Antibody design against a Campylobacter hemerythrin family protein

The target is a hemerythrin family protein from Campylobacter, and the sequence used here may be just one domain of it. The binder is an antibody Fv, with heavy and light chains each numbered sequentially rather than by an antibody numbering scheme.

Target sequence: MFELAAKVEHIFDKPVHRDEIKALLADFFNYMKYHFDDEEKYMQFIRYPDFERHRQIHKEIIQSMIKIIQNIKTTNDLKEKLYIMVKNGF

Starting binder: VH: EVKLLESGPGLVAPSESLSITCTISGFSLSDHIISWIRQPPGKGLEWLGVITPSGGTHFNSLFKSRLSITRDNSKSQVFLEMDSLQTDDTAMYYCAKQVGPNNGFYWGQGTSVTVSS VL: EIVMTQSPKFMSTSIGDRVNITCKATQNVNEFLTWYQQKPGQSPQALIFLANVRFTGVPARFTGSGSGTDFTLTINNVKSEDLADYFCLQFVGKVPTFGSGTKLEIK

Folding the sequences together gives this model.
């Protein structure tokens, strides 16, 4: 997580190639699918009252990441979206 | 520099258990996903399972009943345990850092395990 | 479980040729398809990730294409150092699966 956040901050103000952004998105996607599963298991263990709503939010985030990876058209818009996801999802 | 080094028994008798240690350097186990992957001689790669930064584990369903993955963050070590080995479990066993510099696995050198009486 | 089927299983080719290796998934894996090269006696090395993005240092003669369930690795202008086994890997979900492999030999 910290390594991914540092990579995102490193590229935020720099001109970077679309493929570098795709690489960071793919790394973030791989991390998040396990992170959400681990978090959901913990929430089930403690019987968190809003578990199902939280689980649905995780599914929506994953689907959004897939769509972003598939539809990379501008580097600046993608940098901003990736930055927000890293800051909020960790 | 990122390194992963597998250490295992080499030879295991049928029905016995396998224990392999992956020792890492150049990164923190508390921040990274570690996968175990094996390759039977002359065959393809088989993903076995992972341990996550939170300590959660996920296994290939074909092996799930026989596998355990644990870790010791203070020693920078990950452990693979496999029960009830048979001759078709003969393979090269790898540990790998999952989220690598190029979105793939960063592989250890592997350790050879032969299951034979 | 997502099964990855590669073809051909074995291919013999000449230096300078163009080679196509295919990988088919039983389910949609989007763009989450990685190609590996494994030279004799070595660990696998990544060539292509996200279906068509070359890893740093990989020659431009290696290209990847496809999306969803059908993927192709193309090796243009085959060289003697391309003697290896080639594998695809899907990693769309939490459980990755590898293709069965393609052994490439140089005549």
């Amino acid at each position: 997580m910290f390594e991914l956040a540092a990579k995102v901050e490193h590229i935020f103000d720099k001109p970077v190639h679309r493929d570098e952004i795709k690489a960071l998105l793919a790394d973030f996607f791989n991390y998040m699918k396990y992170h959400f599963d681990d978090e959901e298991k913990y929430m089930q263990f403690i019987r968190y009252p809003d578990f199902e709503r939280h689980r649905q939010i995780h599914k929506e985030i994953i689907q959004s990441m897939i769509k972003i990876i598939q539809n990379i058209k501008t580097t600046n818009d993608l940098k901003e979206k990736l930055y927000i996801m890293v800051k909020n999802g960790f | 520099e990122v390194k992963l080094l597998e250490s295992g028994p080499g030879l295991v008798a049928p029905s016995e258990s396998l224990s392999i240690t992956c020792t890492i350097s150049g990164f923190s186990l508390s921040d990274h996903i570690i996968s175990w992957i094996r390759q039977p001689p002359g065959k393809g790669l088989e993903w076995l399972g992972v341990i996550t930064p939170s300590g959660g584990t996920h296994f290939n369903s074909l092996f799930k009943s026989r596998l355990s993955i644990t870790r010791d963050n203070s020693k920078s070590q990950v452990f693979l345990e496999m029960d009830s080995l048979q001759t078709d479990d003969t393979a090269m066993y790898y540990c790998a850092k999952q989220v690598g510099p190029n979105n793939g696995f960063y592989w250890g050198q592997g350790t050879s395990v032969t299951v034979s009486s | 479980e997502i099964v990855m089927t590669q073809s051909p299983k074995f291919m013999s080719t000449s230096i300078g040729d163009r080679v196509n290796i295919t990988c088919k998934a039983t389910q949609n894996v989007n763009e989450f398809l990685t190609w590996y090269q494994q030279k004799p006696g070595q660990s696998p090395q990544a060539l292509i990730f996200l279906a068509n993005v070359r890893f740093t240092g990989v020659p431009a003669r290696f290209t990847g294409s496809g999306s969803g369930t059908d993927f192709t690795l193309t090796i243009n202008n085959v060289k003697s150092e391309d003697l290896a086994d080639y594998f695809c890997l899907q990693f769309v979900g939490k459980v990755p699966t590898f293709g069965s492999g393609t052994k490439l030999e140089i005549k």

The site is almost entirely helical. It takes in the target's first few residues, much of the stretch from D19 to K41, and I66, I69 and Q70, mixing charged, aromatic and aliphatic side chains. Every structure and outcome here is a computer prediction, with nothing measured at the bench.

Each round mutates the template, meaning the best design so far, and is compared with it. The first template is the starting binder, which cannot be placed on the target with any confidence.

Round 1. Mutating heavy T to Y at position 57, in CDR-H2, is predicted to be harmful. Tyrosine offers far more surface than threonine, but the binder's placement is uncertain with either, so no contact explains the result. The template stays.

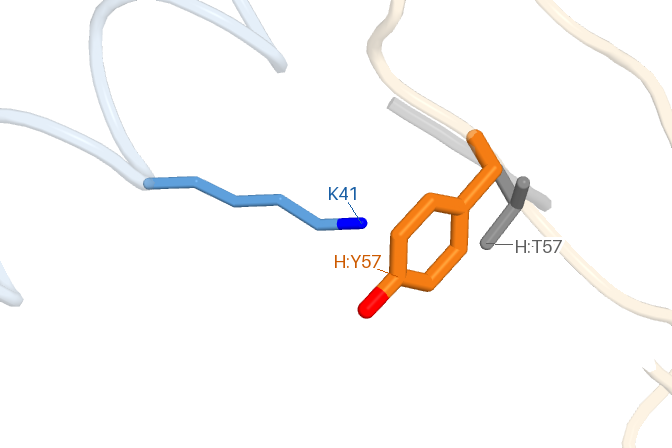
Heavy T to Y at position 57 with target K41, showing the old side chain in gray, the new one in orange and the target in blue. Only one of the repeated predictions is pictured each time, with dashes for its possible hydrogen bonds; the text follows the consensus of the predictions, so the two can differ.

Round 2. With light L to D at position 50, in CDR-L2, predicted affinity decreases. A hydrophobic side chain becomes an acid, and the binding mode remains unresolved. The leucine is kept.

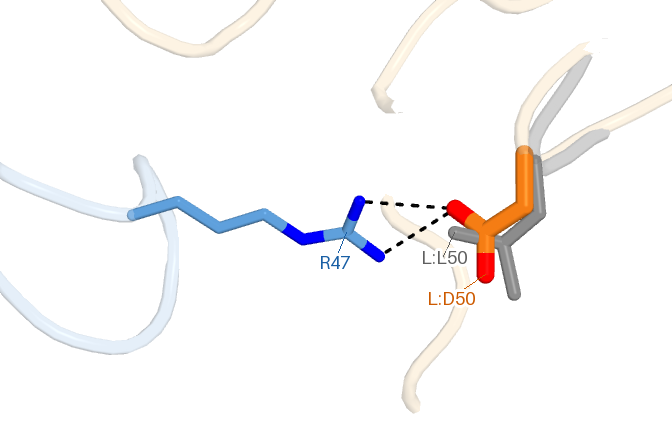
Light L to D at position 50 with target R47, the old binder superimposed on the new pose.

Round 3. The design with heavy I to P at position 33, in CDR-H1, is predicted to bind worse. Proline restricts the backbone and removes its amide hydrogen, though without a dependable complex the cause stays open. The mutation is dropped.

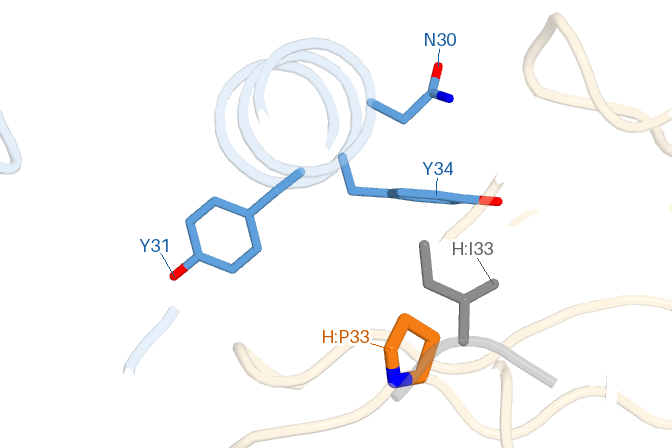
Heavy I to P at position 33 with target N30, Y31 and Y34.

Round 4. Heavy G to R at position 56 (CDR-H2), light F to L at position 91 and light G to Y at position 93 (both CDR-L3) give a design that is inferior by the score. Two flexible glycines gain bulky side chains and an aromatic ring is lost. Placement is still uncertain, no single mutation can be blamed, and none is kept.

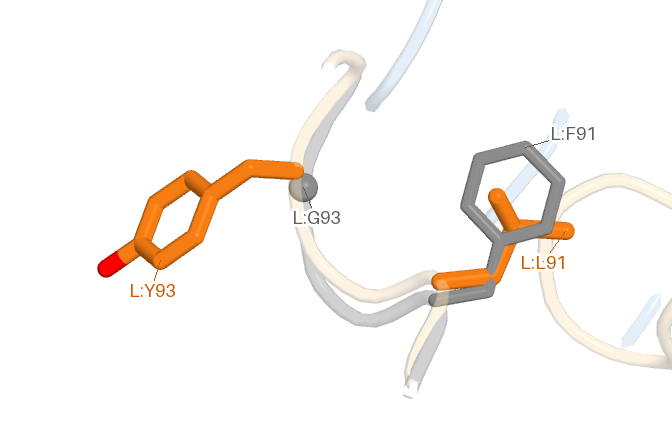
Light F to L at position 91 and G to Y at position 93, the old binder superimposed on the new pose, with no target residue near enough to draw.

Round 5. Heavy H to N at position 32 (CDR-H1), with heavy Q to L at position 98 and N to L at position 103 (both CDR-H3), lowers predicted affinity. CDR-H3 becomes more hydrophobic without settling on a site. The effects cannot be separated, and the set is discarded.

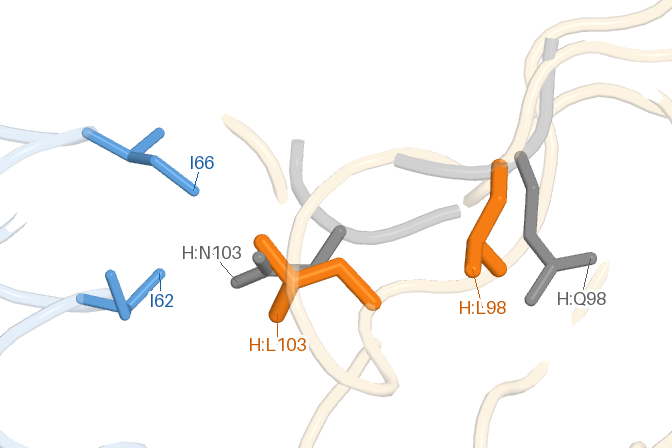
Heavy N to L at position 103 and Q to L at position 98 with target I62 and I66, the old binder superimposed on the new pose.

Round 6. Light L to N at position 50 is predicted to be harmful. There are no trustworthy contacts to compare, but a neutral amide and the earlier acid both fall short of leucine, which suggests that hydrophobic character matters here. Leucine stays.

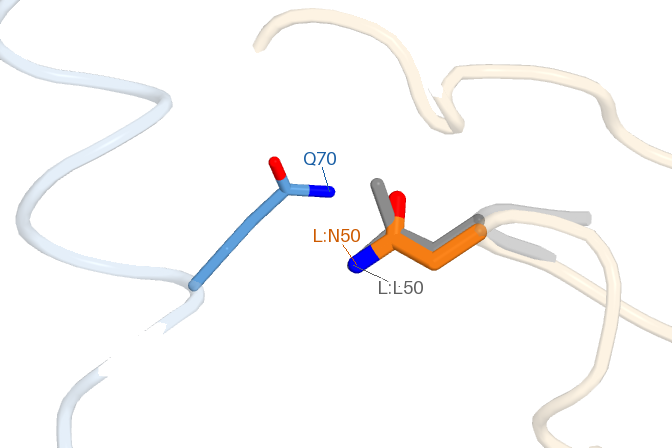
Light L to N at position 50 with target Q70, the old binder superimposed on the new pose.

Round 7. Combining heavy K to Q at position 97 and G to A at position 100 (both CDR-H3) with light G to K at position 93 gives a design predicted to bind worse. A positive charge moves between chains and two glycines disappear, but the model is too uncertain to show which matters. The template is unchanged.

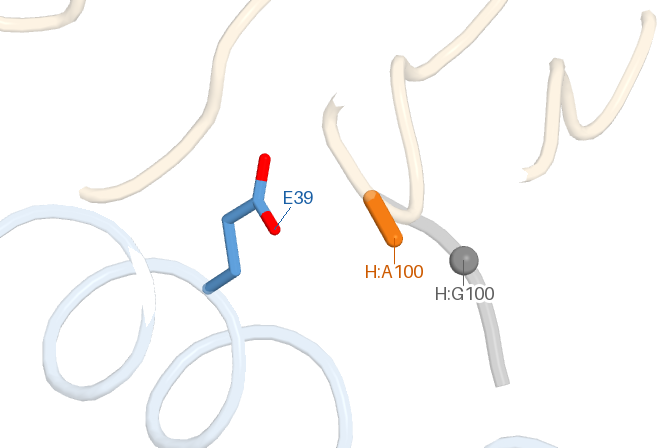
Heavy G to A at position 100 with target E39, the old binder superimposed on the new pose.

Round 8. Predicted affinity decreases with heavy G to L at position 56 on its own. The added hydrophobic bulk yields no well-defined complex, so contacts offer no explanation. Glycine is retained.

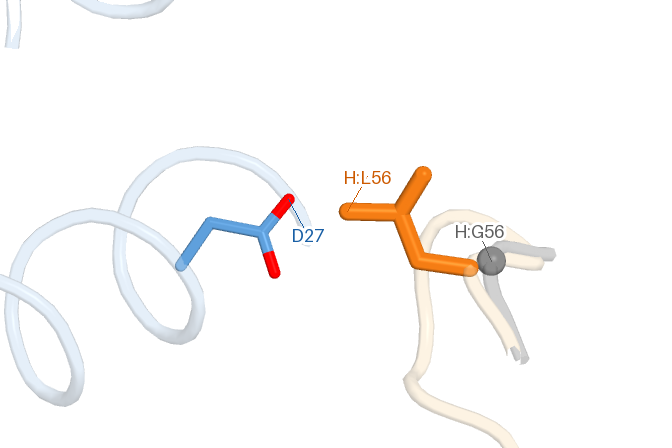
Heavy G to L at position 56 with target D27, the old binder superimposed on the new pose.

Round 9. Light F to K at position 49, a framework residue just before CDR-L2, is inferior by the score. It trades a flat ring for a flexible, charged chain, and neither version docks convincingly. Phenylalanine remains.

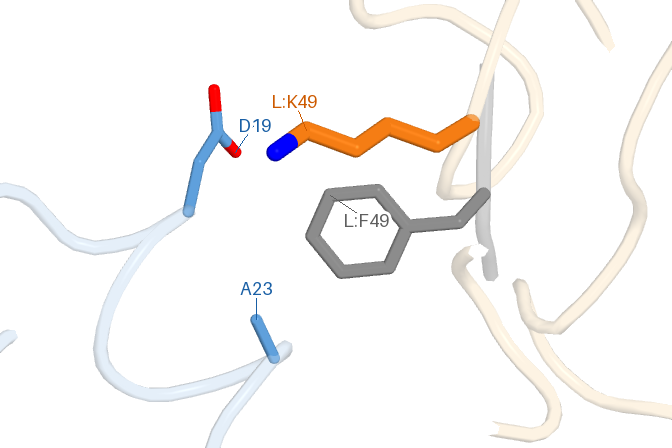
Light F to K at position 49 with target D19 and A23.

Round 10. Heavy T to D at position 52, in CDR-H2, is predicted to be harmful. The side chain stays small but gains a negative charge, with no reliable interface in which to judge it. The starting binder is still the template.

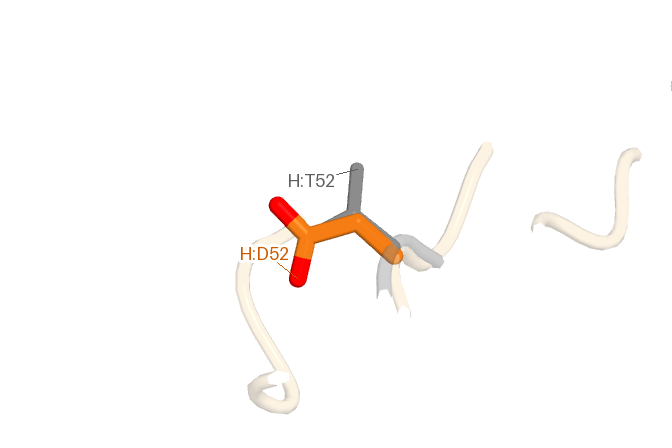
Heavy T to D at position 52, the old binder superimposed on the new pose, with no target residue in drawing range.

Round 11. With light K to L at position 94, in CDR-L3, the design is predicted to bind far better. Where the lysine version has no settled position, there is now an interpretable interface. Light L94 rests against target K33, Y34 and D37, and makes a backbone hydrogen bond to Y34. Leucine plausibly suits the tyrosine ring and the hydrocarbon stem of K33, whereas lysine would be costly to bury and would bring like charges together. This design becomes the template.

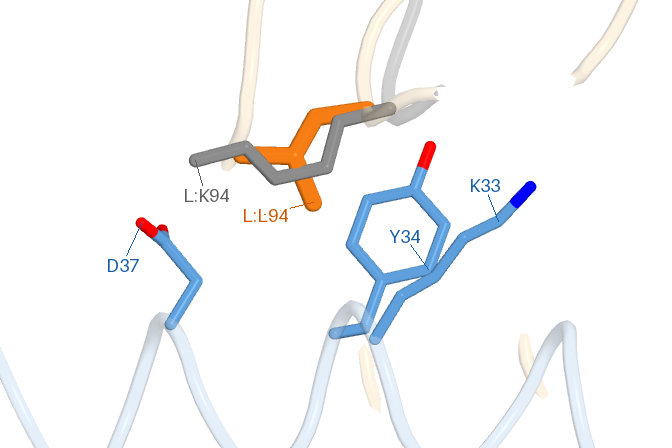
Light K to L at position 94 with target K33, Y34 and D37.

Round 12. Light V to S at position 53, in CDR-L2, increases predicted affinity. Valine lies against target D19, while serine touches target K22 and hydrogen bonds to it. Neighboring light N52 also gains a hydrogen bond to K22. A small hydroxyl seems to suit this charged patch better than a nonpolar branch. The serine is carried forward.

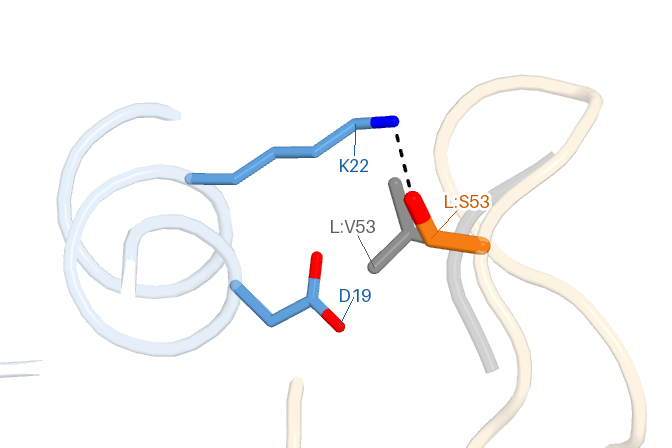
Light V to S at position 53 with target D19 and K22.

Round 13. Heavy I to P at position 33, now in the updated template, is predicted to bind much worse. The contacts do not account for this. Both residues lean on target Y34, and the mutant even adds contacts, with heavy S54 meeting target D38 and heavy Q98 touching and hydrogen bonding to Y34. Proline may strain the backbone of CDR-H1, which would also fit round 3. Isoleucine stays.

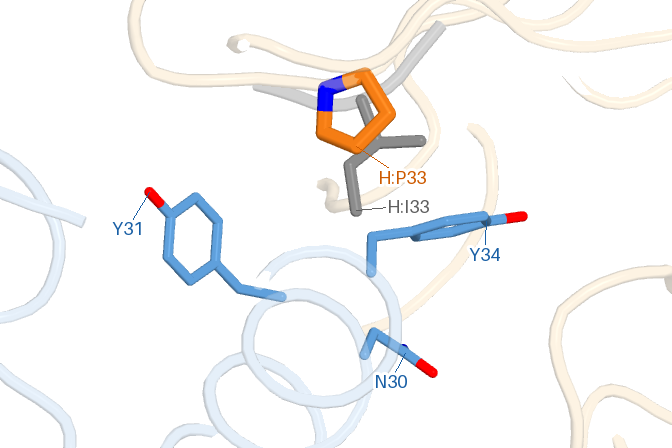
Heavy I to P at position 33 with target N30, Y31 and Y34.

Round 14. Heavy G to F at position 56, heavy Q to D at position 98 and light P to H at position 96 (CDR-L3) are together predicted to be helpful. Heavy G56 only grazes target D38, whereas F56 lies against D38 and K41. Light P96 just reaches target Y34, whereas H96 hydrogen bonds to K33 and Y34. Heavy D98, like the glutamine before it, merely brushes target N30 and Y34. Elsewhere, heavy I33 gains contact with target Y31, and light F91 shifts its packing from target K33 to F29. Heavy S54 exchanges its hydrogen bond to target D38 for simple contact, and light N30 loses its hydrogen bond to target Q70. The new ring surface and histidine bonds are plausible contributors, but no mutation is isolated, and both earlier designs that enlarge heavy position 56 score worse in the starting background. All three enter the template.

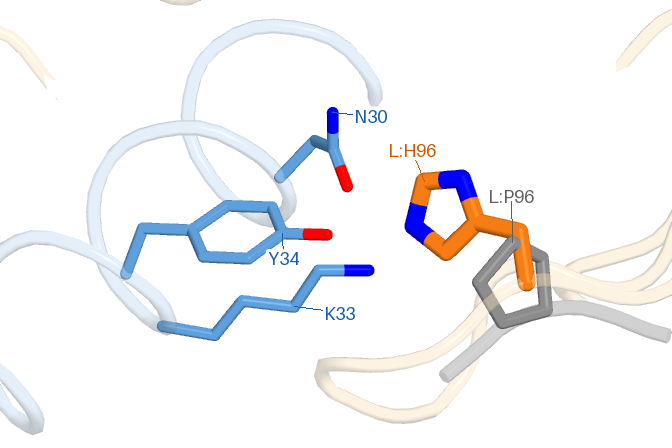
Light P to H at position 96 with target N30, K33 and Y34.

Round 15. Heavy T to Y at position 52 decreases predicted affinity. Threonine sits against target Y34 and D38 and hydrogen bonds to D38. Tyrosine touches both and also reaches D37, moving its hydrogen bond there. Heavy S54 goes back from simple contact to a hydrogen bond with D38, heavy F56 leaves D38 for target Y42 and F45, and heavy I33 loses target Y31. The larger ring may displace its neighbors from a better fit. With aspartate also scoring worse earlier, a small, neutral residue appears preferable, and threonine is kept.

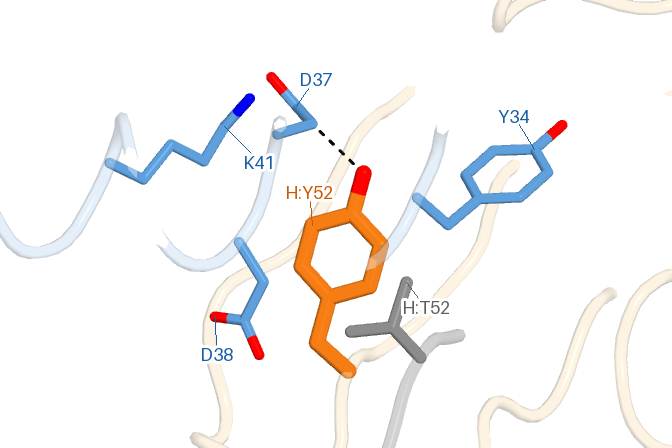
Heavy T to Y at position 52 with target Y34, D37, D38 and K41.

The best design overall comes from round 14 and carries heavy F56 and D98 with light S53, L94 and H96. It is predicted to bind far better than the starting binder, and its modelled interface is moderately confident.

Final binder: VH: EVKLLESGPGLVAPSESLSITCTISGFSLSDHIISWIRQPPGKGLEWLGVITPSGFTHFNSLFKSRLSITRDNSKSQVFLEMDSLQTDDTAMYYCAKDVGPNNGFYWGQGTSVTVSS VL: EIVMTQSPKFMSTSIGDRVNITCKATQNVNEFLTWYQQKPGQSPQALIFLANSRFTGVPARFTGSGSGTDFTLTINNVKSEDLADYFCLQFVGLVHTFGSGTKLEIK

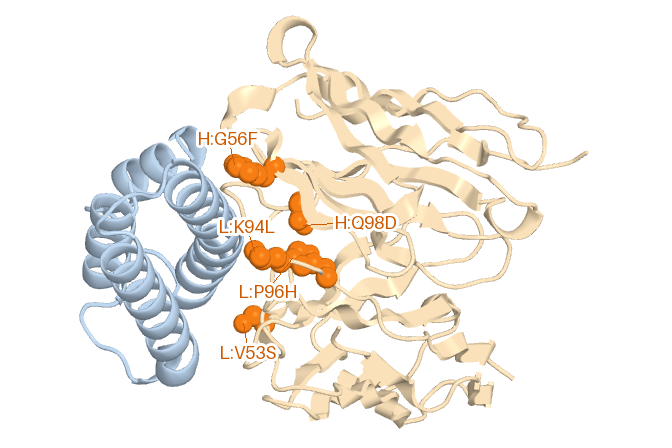
The whole final complex, with the target in pale blue, the binder in pale orange and side chains that differ from the start as orange spheres.

The predictions favor a binder that surrounds target K33 and Y34. The clearest preference is for hydrophobic leucine over lysine at light 94. Heavy I33, V50, T52 and H58 also enclose Y34, while light F91 and G93 make backbone hydrogen bonds to K33. A hydrogen-bonding histidine at light 96 and an aromatic ring at heavy 56, against target D38 and K41, fit the model, though they are supported only jointly with heavy D98.

Around this center, the predictions favor nonpolar side chains at light 49 and 50, covering target K22, A23, A26 and I69, and a small polar one at light 53 for K22. Light F32 covers target F29, I66 and I69, heavy K97 forms a salt bridge with target E3, and heavy N102 and N103 make backbone hydrogen bonds to target D27, although none is tested alone.

The predictions argue most strongly against lysine at light 94 and proline at heavy 33, and also against tyrosine at heavy 52. Aspartate at heavy 52, tyrosine at heavy 57, lysine at light 49 and aspartate or asparagine at light 50 are disfavored too, but only in designs whose placement on the target is uncertain.